# Reading the interface between a minibinder and an ArsR-type domain

The starting design is a helical minibinder of 85 residues, and the prediction cannot say with confidence how it sits on its target, a bacterial HTH arsR-type domain-containing protein.

Target sequence: MKRIVVAGDRPLVASEEHAEAFNALSHLTRLRVFFLLAGEGREMAAGEIAEAVDVPGPTLSRHLDILRLAGLITSRREQRFVYYSVAPEMAADLVRLLLACC

Starting binder sequence: SREEAFMAQLYSEKGLRHIQLLIHFFIAAKEALAESDDVDEVVEKALEKAFEEFGEEEEVDEEDKEFLRQPAEKARALIKKQMAQ

Modelled complex:
Amino acid sequence: MKRIVVAGDRPLVASEEHAEAFNALSHLTRLRVFFLLAGEGREMAAGEIAEAVDVPGPTLSRHLDILRLAGLITSRREQRFVYYSVAPEMAADLVRLLLACC
Amino acid sequence: SREEAFMAQLYSEKGLRHIQLLIHFFIAAKEALAESDDVDEVVEKALEKAFEEFGEEEEVDEEDKEFLRQPAEKARALIKKQMAQ
């Protein structure tokens, strides 16, 4: 199977895990959520995210699950709240892959 | 920097739309590479598929098509280099 490799002092080989993450990001709402979290540089509660991307809570919850299962974000429960943040290594890999083509 | 410019796109509706289009292009290119050794065929199929997938949700305009021209040229060069190894 042919593969895409981004050269550098730490070569990055596009994997099936990266492809699954890109599939999760091919939906505009999930793309907005992912890059909102990446740009904020901090964790956000689900309610904060829902307001920022203007998406109803139940719909957002499904998108957050998809992003989490794809390895793009992580969650932390504290009492009654769940907080989400970007998974830093996956995020860095995906940005490198996108920048290689542009 | 390129990274700063790329990240700035994340906060505009036009930029997010173009990043979504680019993601469709990447997915389609990976799929086409599994089926073809012809770099031009791979890139052409990836472009066609990306516009088709994106067009199901949004109208594709001339700015969208122009946006992918340079990424497609860079992807062609990258794939060609890796196939020669």

Every structure and binding effect here is a computed estimate, plausible perhaps, but never measured. Each round alters the current lead, the best design so far, and residues belong to the binder unless marked as the target's.

## Round 1: L78F and Q82K

Is binding gained or reduced with L78F and Q82K in helix 4?

Result: Reduced, in the prediction. The pair adds an aromatic ring and a positive charge. Neither design has a reliable pose, and this round alone cannot separate the two effects.

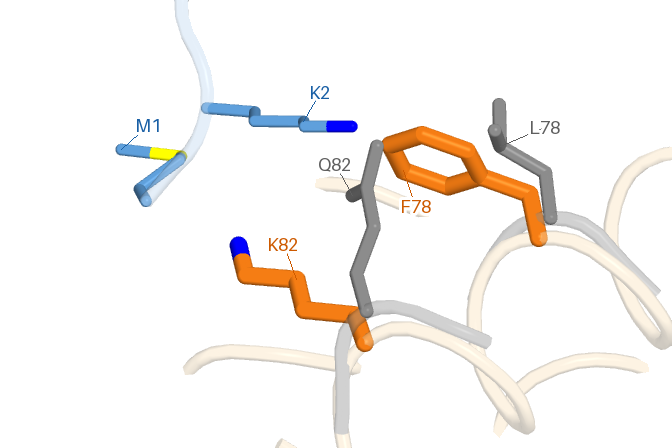
L78F and Q82K near target M1 and K2, with the old binder laid onto the new pose, old side chains gray, new ones orange and target residues blue. In every panel, a dashed line is a polar contact in that particular model; some don't hold up in repeat predictions, and the text doesn't count them.

## Round 2: I27T and K74M

Compared with the current lead, does the I27T and K74M version bind better?

Result: No, predicted binding declines. Helix 2 trades a hydrophobic side chain for a smaller polar one, and helix 4 loses a charge. Placement stays uncertain, so contacts cannot tell us why.

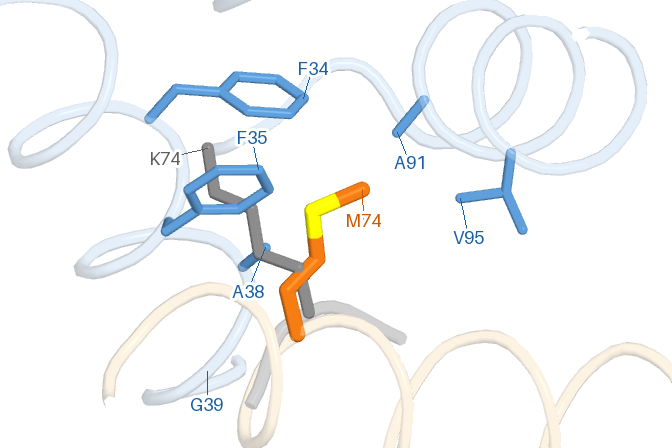
K74M near target F34, F35 and V95, with the old binder laid onto the new pose.

## Round 3: I27P

What is the net effect of I27P?

Result: A net loss in predicted binding. There is no trustworthy pose to inspect, but proline lacks the backbone NH that helical hydrogen bonding needs and may distort helix 2.

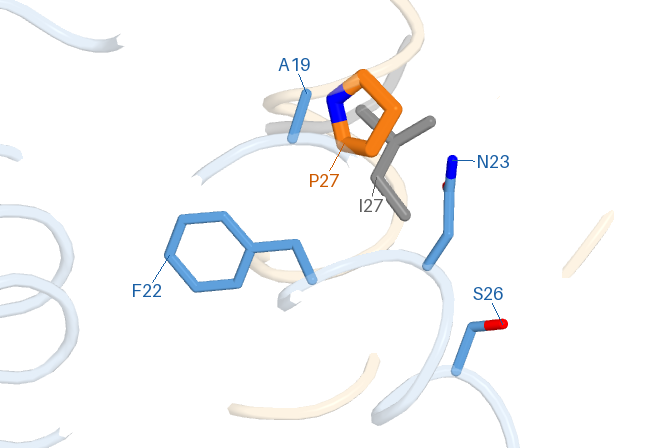
I27P with target A19, F22, N23 and S26.

## Round 4: I19L and P71Y

Do I19L in helix 2 and P71Y in helix 4 raise or lower binding?

Result: They lower computed binding. One reshapes an aliphatic side chain and the other replaces proline with a large aromatic. Without a settled pose, the cause remains open.

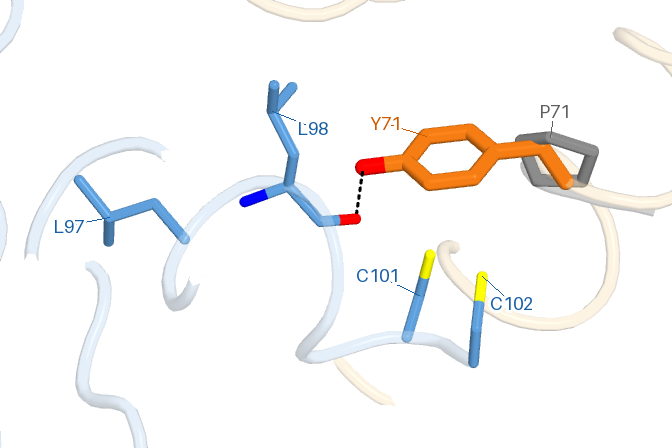
P71Y with target L97, L98, C101 and C102.

## Round 5: E13T and F26E

Does binding improve with E13T and F26E, both in helix 2?

Result: No, it is predicted to decline. Position 13 loses a negative charge, while position 26 gains one in place of a hydrophobic ring. No dependable contacts show which matters.

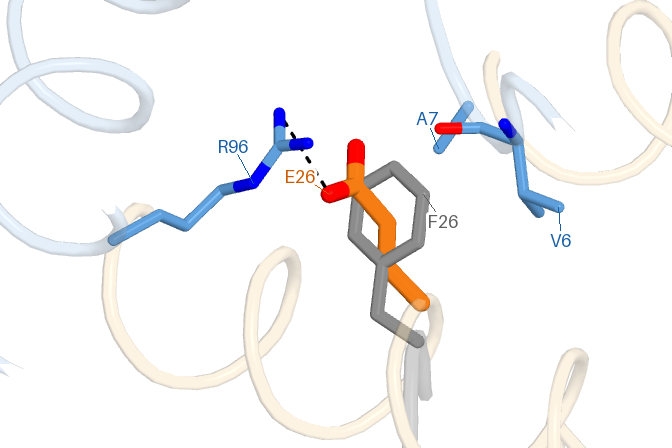
F26E near target V6, A7 and R96, with the old binder laid onto the new pose.

## Round 6: F6L

What is the net effect of F6L in helix 1?

Result: A modelled loss in binding, so the starting design remains the current lead. Leucine offers less hydrophobic surface than phenylalanine, though the pose is too uncertain to confirm that explanation.

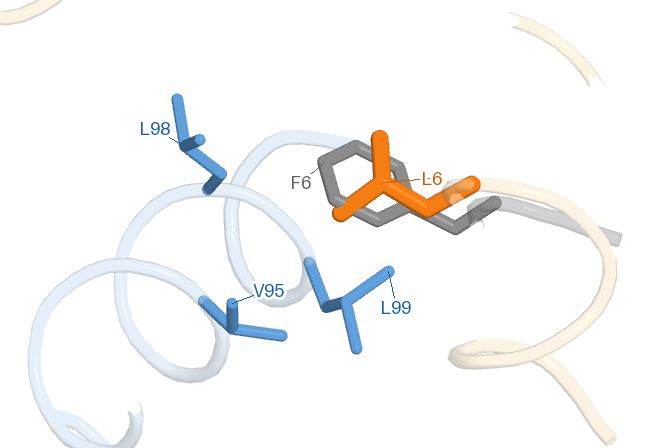
F6L with target V95, L98 and L99.

## Round 7: L78F

Is binding gained or reduced with L78F alone?

Result: Gained, by a large predicted margin, and L78F is carried forward. The binder now takes a well-defined position, with F78 in helix 4 resting against target I4, A100 and C101. The ring plausibly fills this nonpolar patch better than leucine. Round 1 differs only by Q82K, which implicates that lysine in the earlier decline.

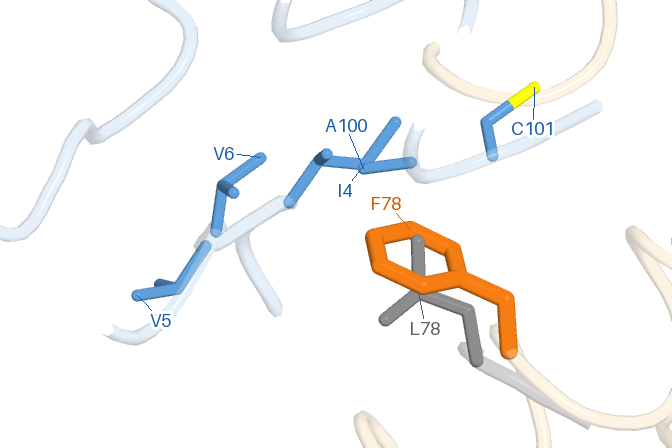
L78F with target I4, V5, V6, A100 and C101.

## Round 8: E13R and F78W

Does the E13R and F78W version improve on the current lead?

Result: No, predicted binding falls sharply, and the pose becomes uncertain. In the lead, E13 in helix 2 forms a salt bridge with target R32, which arginine would likely repel. Tryptophan may also be too bulky for the site F78 occupies. Either mutation could be responsible.

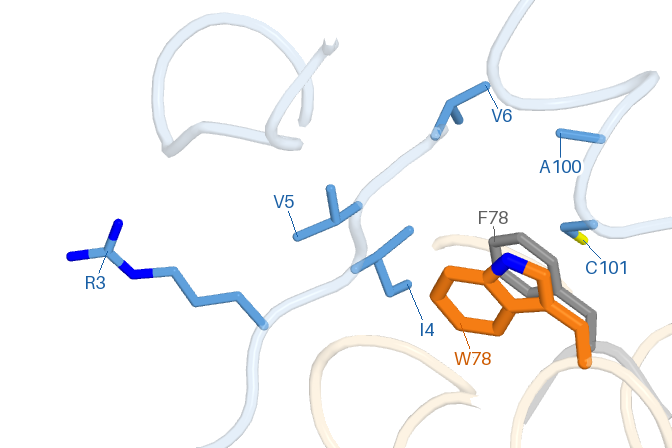
F78W near target I4, A100 and C101, with the two designs overlaid.

## Round 9: L33E and A75M

What is the net effect of L33E in helix 2 with A75M in helix 4?

Result: A large loss in computed binding, with no reliable placement left. In the lead, L33 lies against target K2, and A75 shares a backbone-to-backbone hydrogen bond with target C101. Methionine's bulk could prevent that close approach, while glutamate may pack less well than leucine.

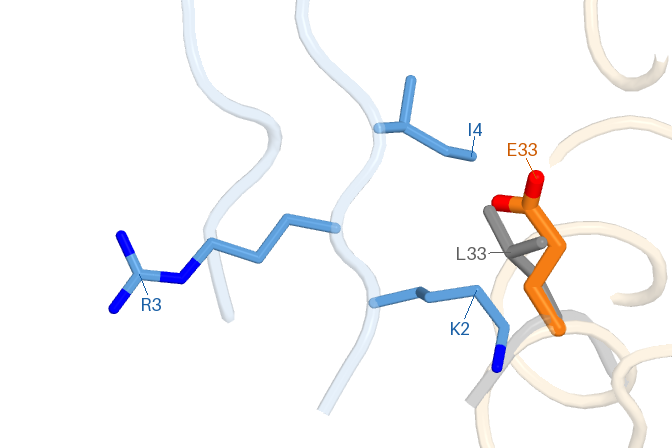
L33E near target K2, R3 and I4, with the two designs overlaid.

## Round 10: F26Y and K30T

Is binding strengthened or weakened by F26Y and K30T in helix 2?

Result: Greatly weakened in the prediction, which no longer settles on a pose. The lead's F26 nestles among target I4, F22, L97, L98 and C101, a nonpolar setting where a hydroxyl may be costly. K30 touches target I4 and A14 and makes a salt bridge with target E16, which threonine cannot reproduce. The two costs cannot be separated.

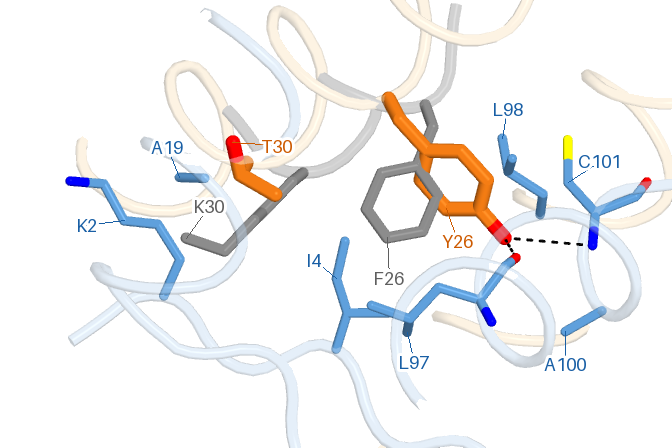
F26Y and K30T with target I4, A19, L97, L98 and C101.

## Round 11: Q20L and P71Y

Compared with the current lead, does the Q20L and P71Y version bind better?

Result: Yes, predicted binding improves, and both mutations are kept. In helix 2, L20 packs against target S26, whose backbone Q20 hydrogen-bonds. In helix 4, P71 only grazes target C101 and C102, whereas Y71 lies against both and hydrogen-bonds to the backbone of target L98.

Other contacts shift too: R2 gains a hydrogen bond to the backbone of target C102, while binder L22 and F25 lose touch with that residue. Tyrosine's reach plausibly helps, but P71Y also appears in round 4's weaker variant, so any benefit may depend on the accompanying mutations.

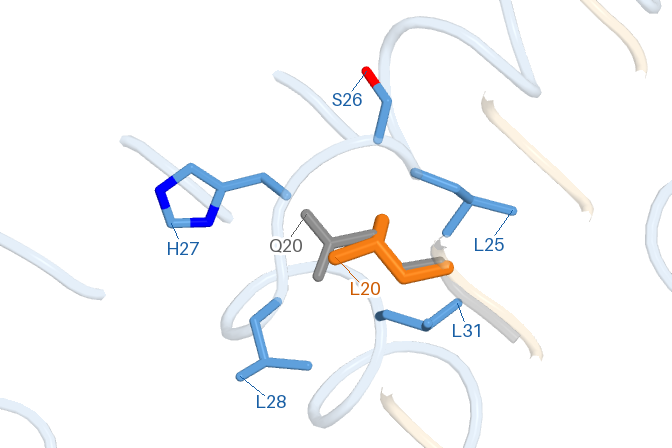
Q20L with target L25, S26, H27, L28 and L31.

## Round 12: I23M and Q82A

What is the net effect of I23M in helix 2 with Q82A in helix 4?

Result: A large predicted loss in binding. I23 contacts target F22 and S26, while M23 reaches target F22, L25 and L98. Binder F26 loses its contact with target L98, perhaps displaced by methionine. A82 touches target I4 but gives up glutamine's packing and hydrogen bond to the backbone of target V5. Together with Q82K, this suggests that glutamine matters here, although I23M may share the blame.

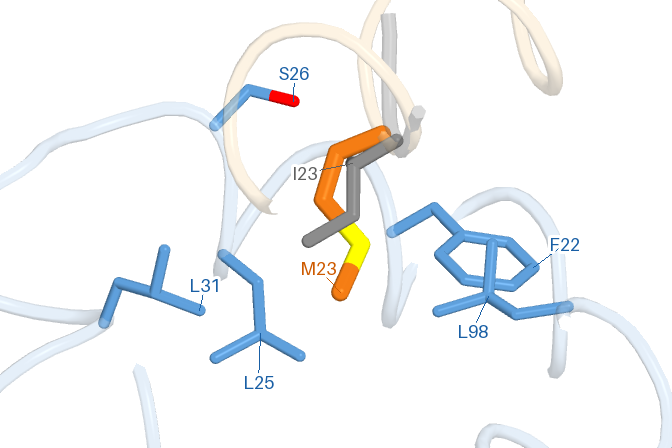
I23M with target F22, L25, S26, L31 and L98.

## Round 13: I79L

Is binding gained or reduced with I79L in helix 4?

Result: Gained, as modelled, and I79L joins the current lead. I79 has no consistent target contact, and L79 merely brushes target I4. Elsewhere, F26 picks up target A14, binder K30 meets target S15, and binder Q82 hydrogen-bonds to the backbone of target R3. The benefit may be indirect, with leucine subtly reseating the helices.

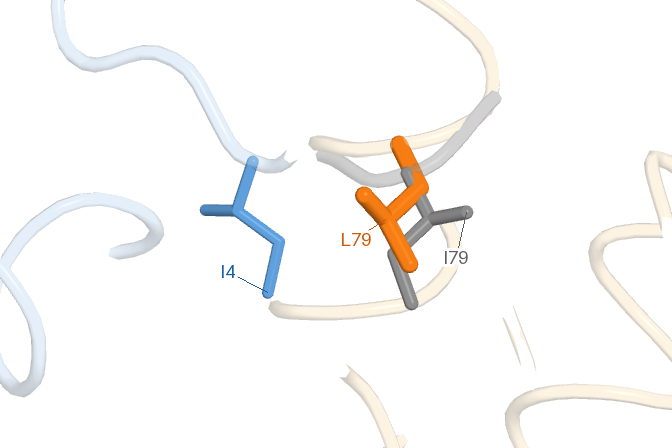
I79L with target I4.

## Round 14: L10F and I19F

Does binding improve with L10F in helix 1 and I19F in helix 2?

Result: Yes, it is predicted to improve, and both are carried forward. F10 keeps leucine's contact with target F35. Where I19 meets only target L31, binder F19 spans target L31, F35 and L98. E3 and M7 also gain contact with target V95, as binder F6 loses it. Larger rings probably cover this hydrophobic face more fully, though neither is tested alone.

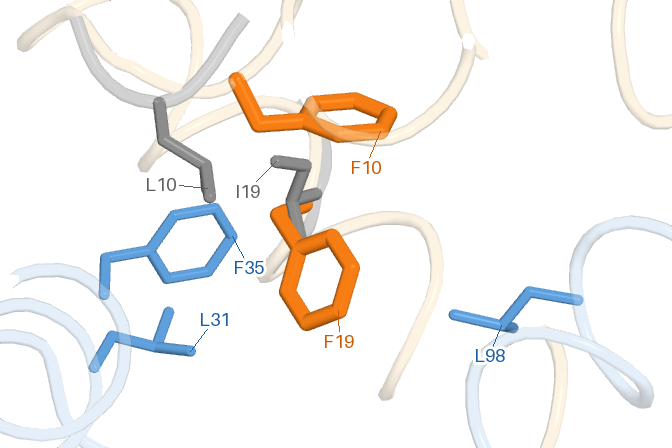
L10F and I19F with target L31, F35 and L98.

## Round 15: H24V

What is the net effect of H24V in helix 2?

Result: A net loss in expected binding. H24 just skims target S26, and V24 makes no lasting contact. Farther along the helix, contacts with target R3, A14 and S15 disappear. Valine is a relatively poor helix former, so it may disturb how this stretch sits.

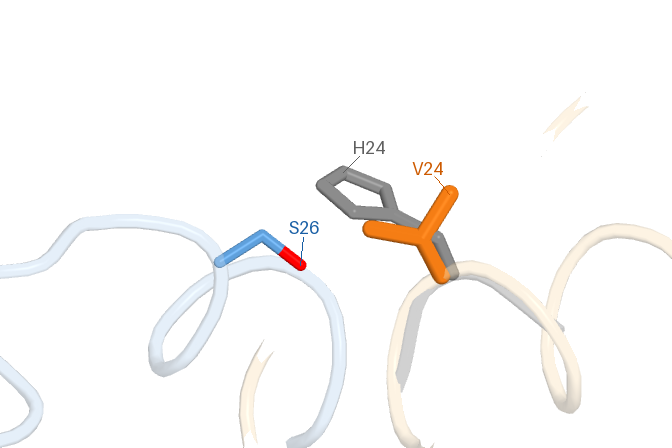
H24V with target S26.

## Round 16: L16F

Is binding gained or reduced with L16F in helix 2?

Result: Neither; predicted binding is about the same, and the current lead keeps L16. Both side chains rest on target R32 and F35, so the ring finds no new partner. Elsewhere, L33 loses contact with target I4.

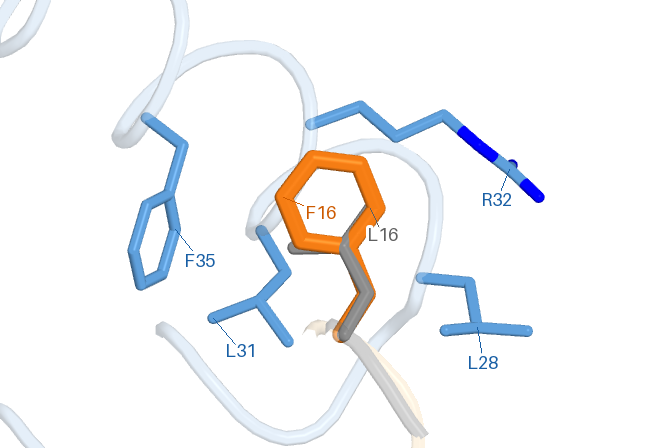
L16F with target L28, L31, R32 and F35.

## What this target wants from a binder

The best design overall carries L10F, I19F, Q20L, P71Y, L78F and I79L. It has a confidently modelled interface and is predicted to bind far better than the start.

Final binder sequence: SREEAFMAQFYSEKGLRHFLLLIHFFIAAKEALAESDDVDEVVEKALEKAFEEFGEEEEVDEEDKEFLRQYAEKARAFLKKQMAQ

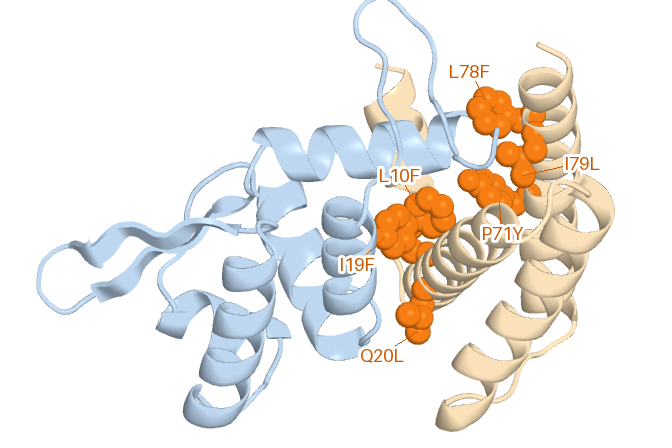
The whole final complex, with the target pale blue, the binder pale orange and side chains that differ from the start as orange spheres.

The predictions favor a broad hydrophobic face with well-fitted aromatics. The clearest case is F78, against target A100 and C101. Binder F26 fills the cluster around target I4, F22, L97 and L98, while binder F10 and F19 meet target F35. Binder F6 and Y71 cover the region around target L98. Aliphatic side chains serve at binder positions 16, 20, 23, 27 and 33, with small alanine at 75 and leucine in a supporting role at 79.

They also favor keeping specific polar partners: acidic E13 opposite target R32, and binder Q82 reaching the backbone of target R3 and V5. Binder R2, Y11 and Y71 supply further hydrogen bonds to the target's backbone.

Single mutations argue against proline at binder position 27, valine at 24 and leucine at 6. Paired mutations caution, less conclusively, against replacing Q82 or K30, reversing the charge at 13, adding polarity at 26 or 33, and placing methionine at 23 or 75 or tryptophan at 78. In these predictions, extra bulk seems useful only where it reaches more of the target without disrupting the contacts already there.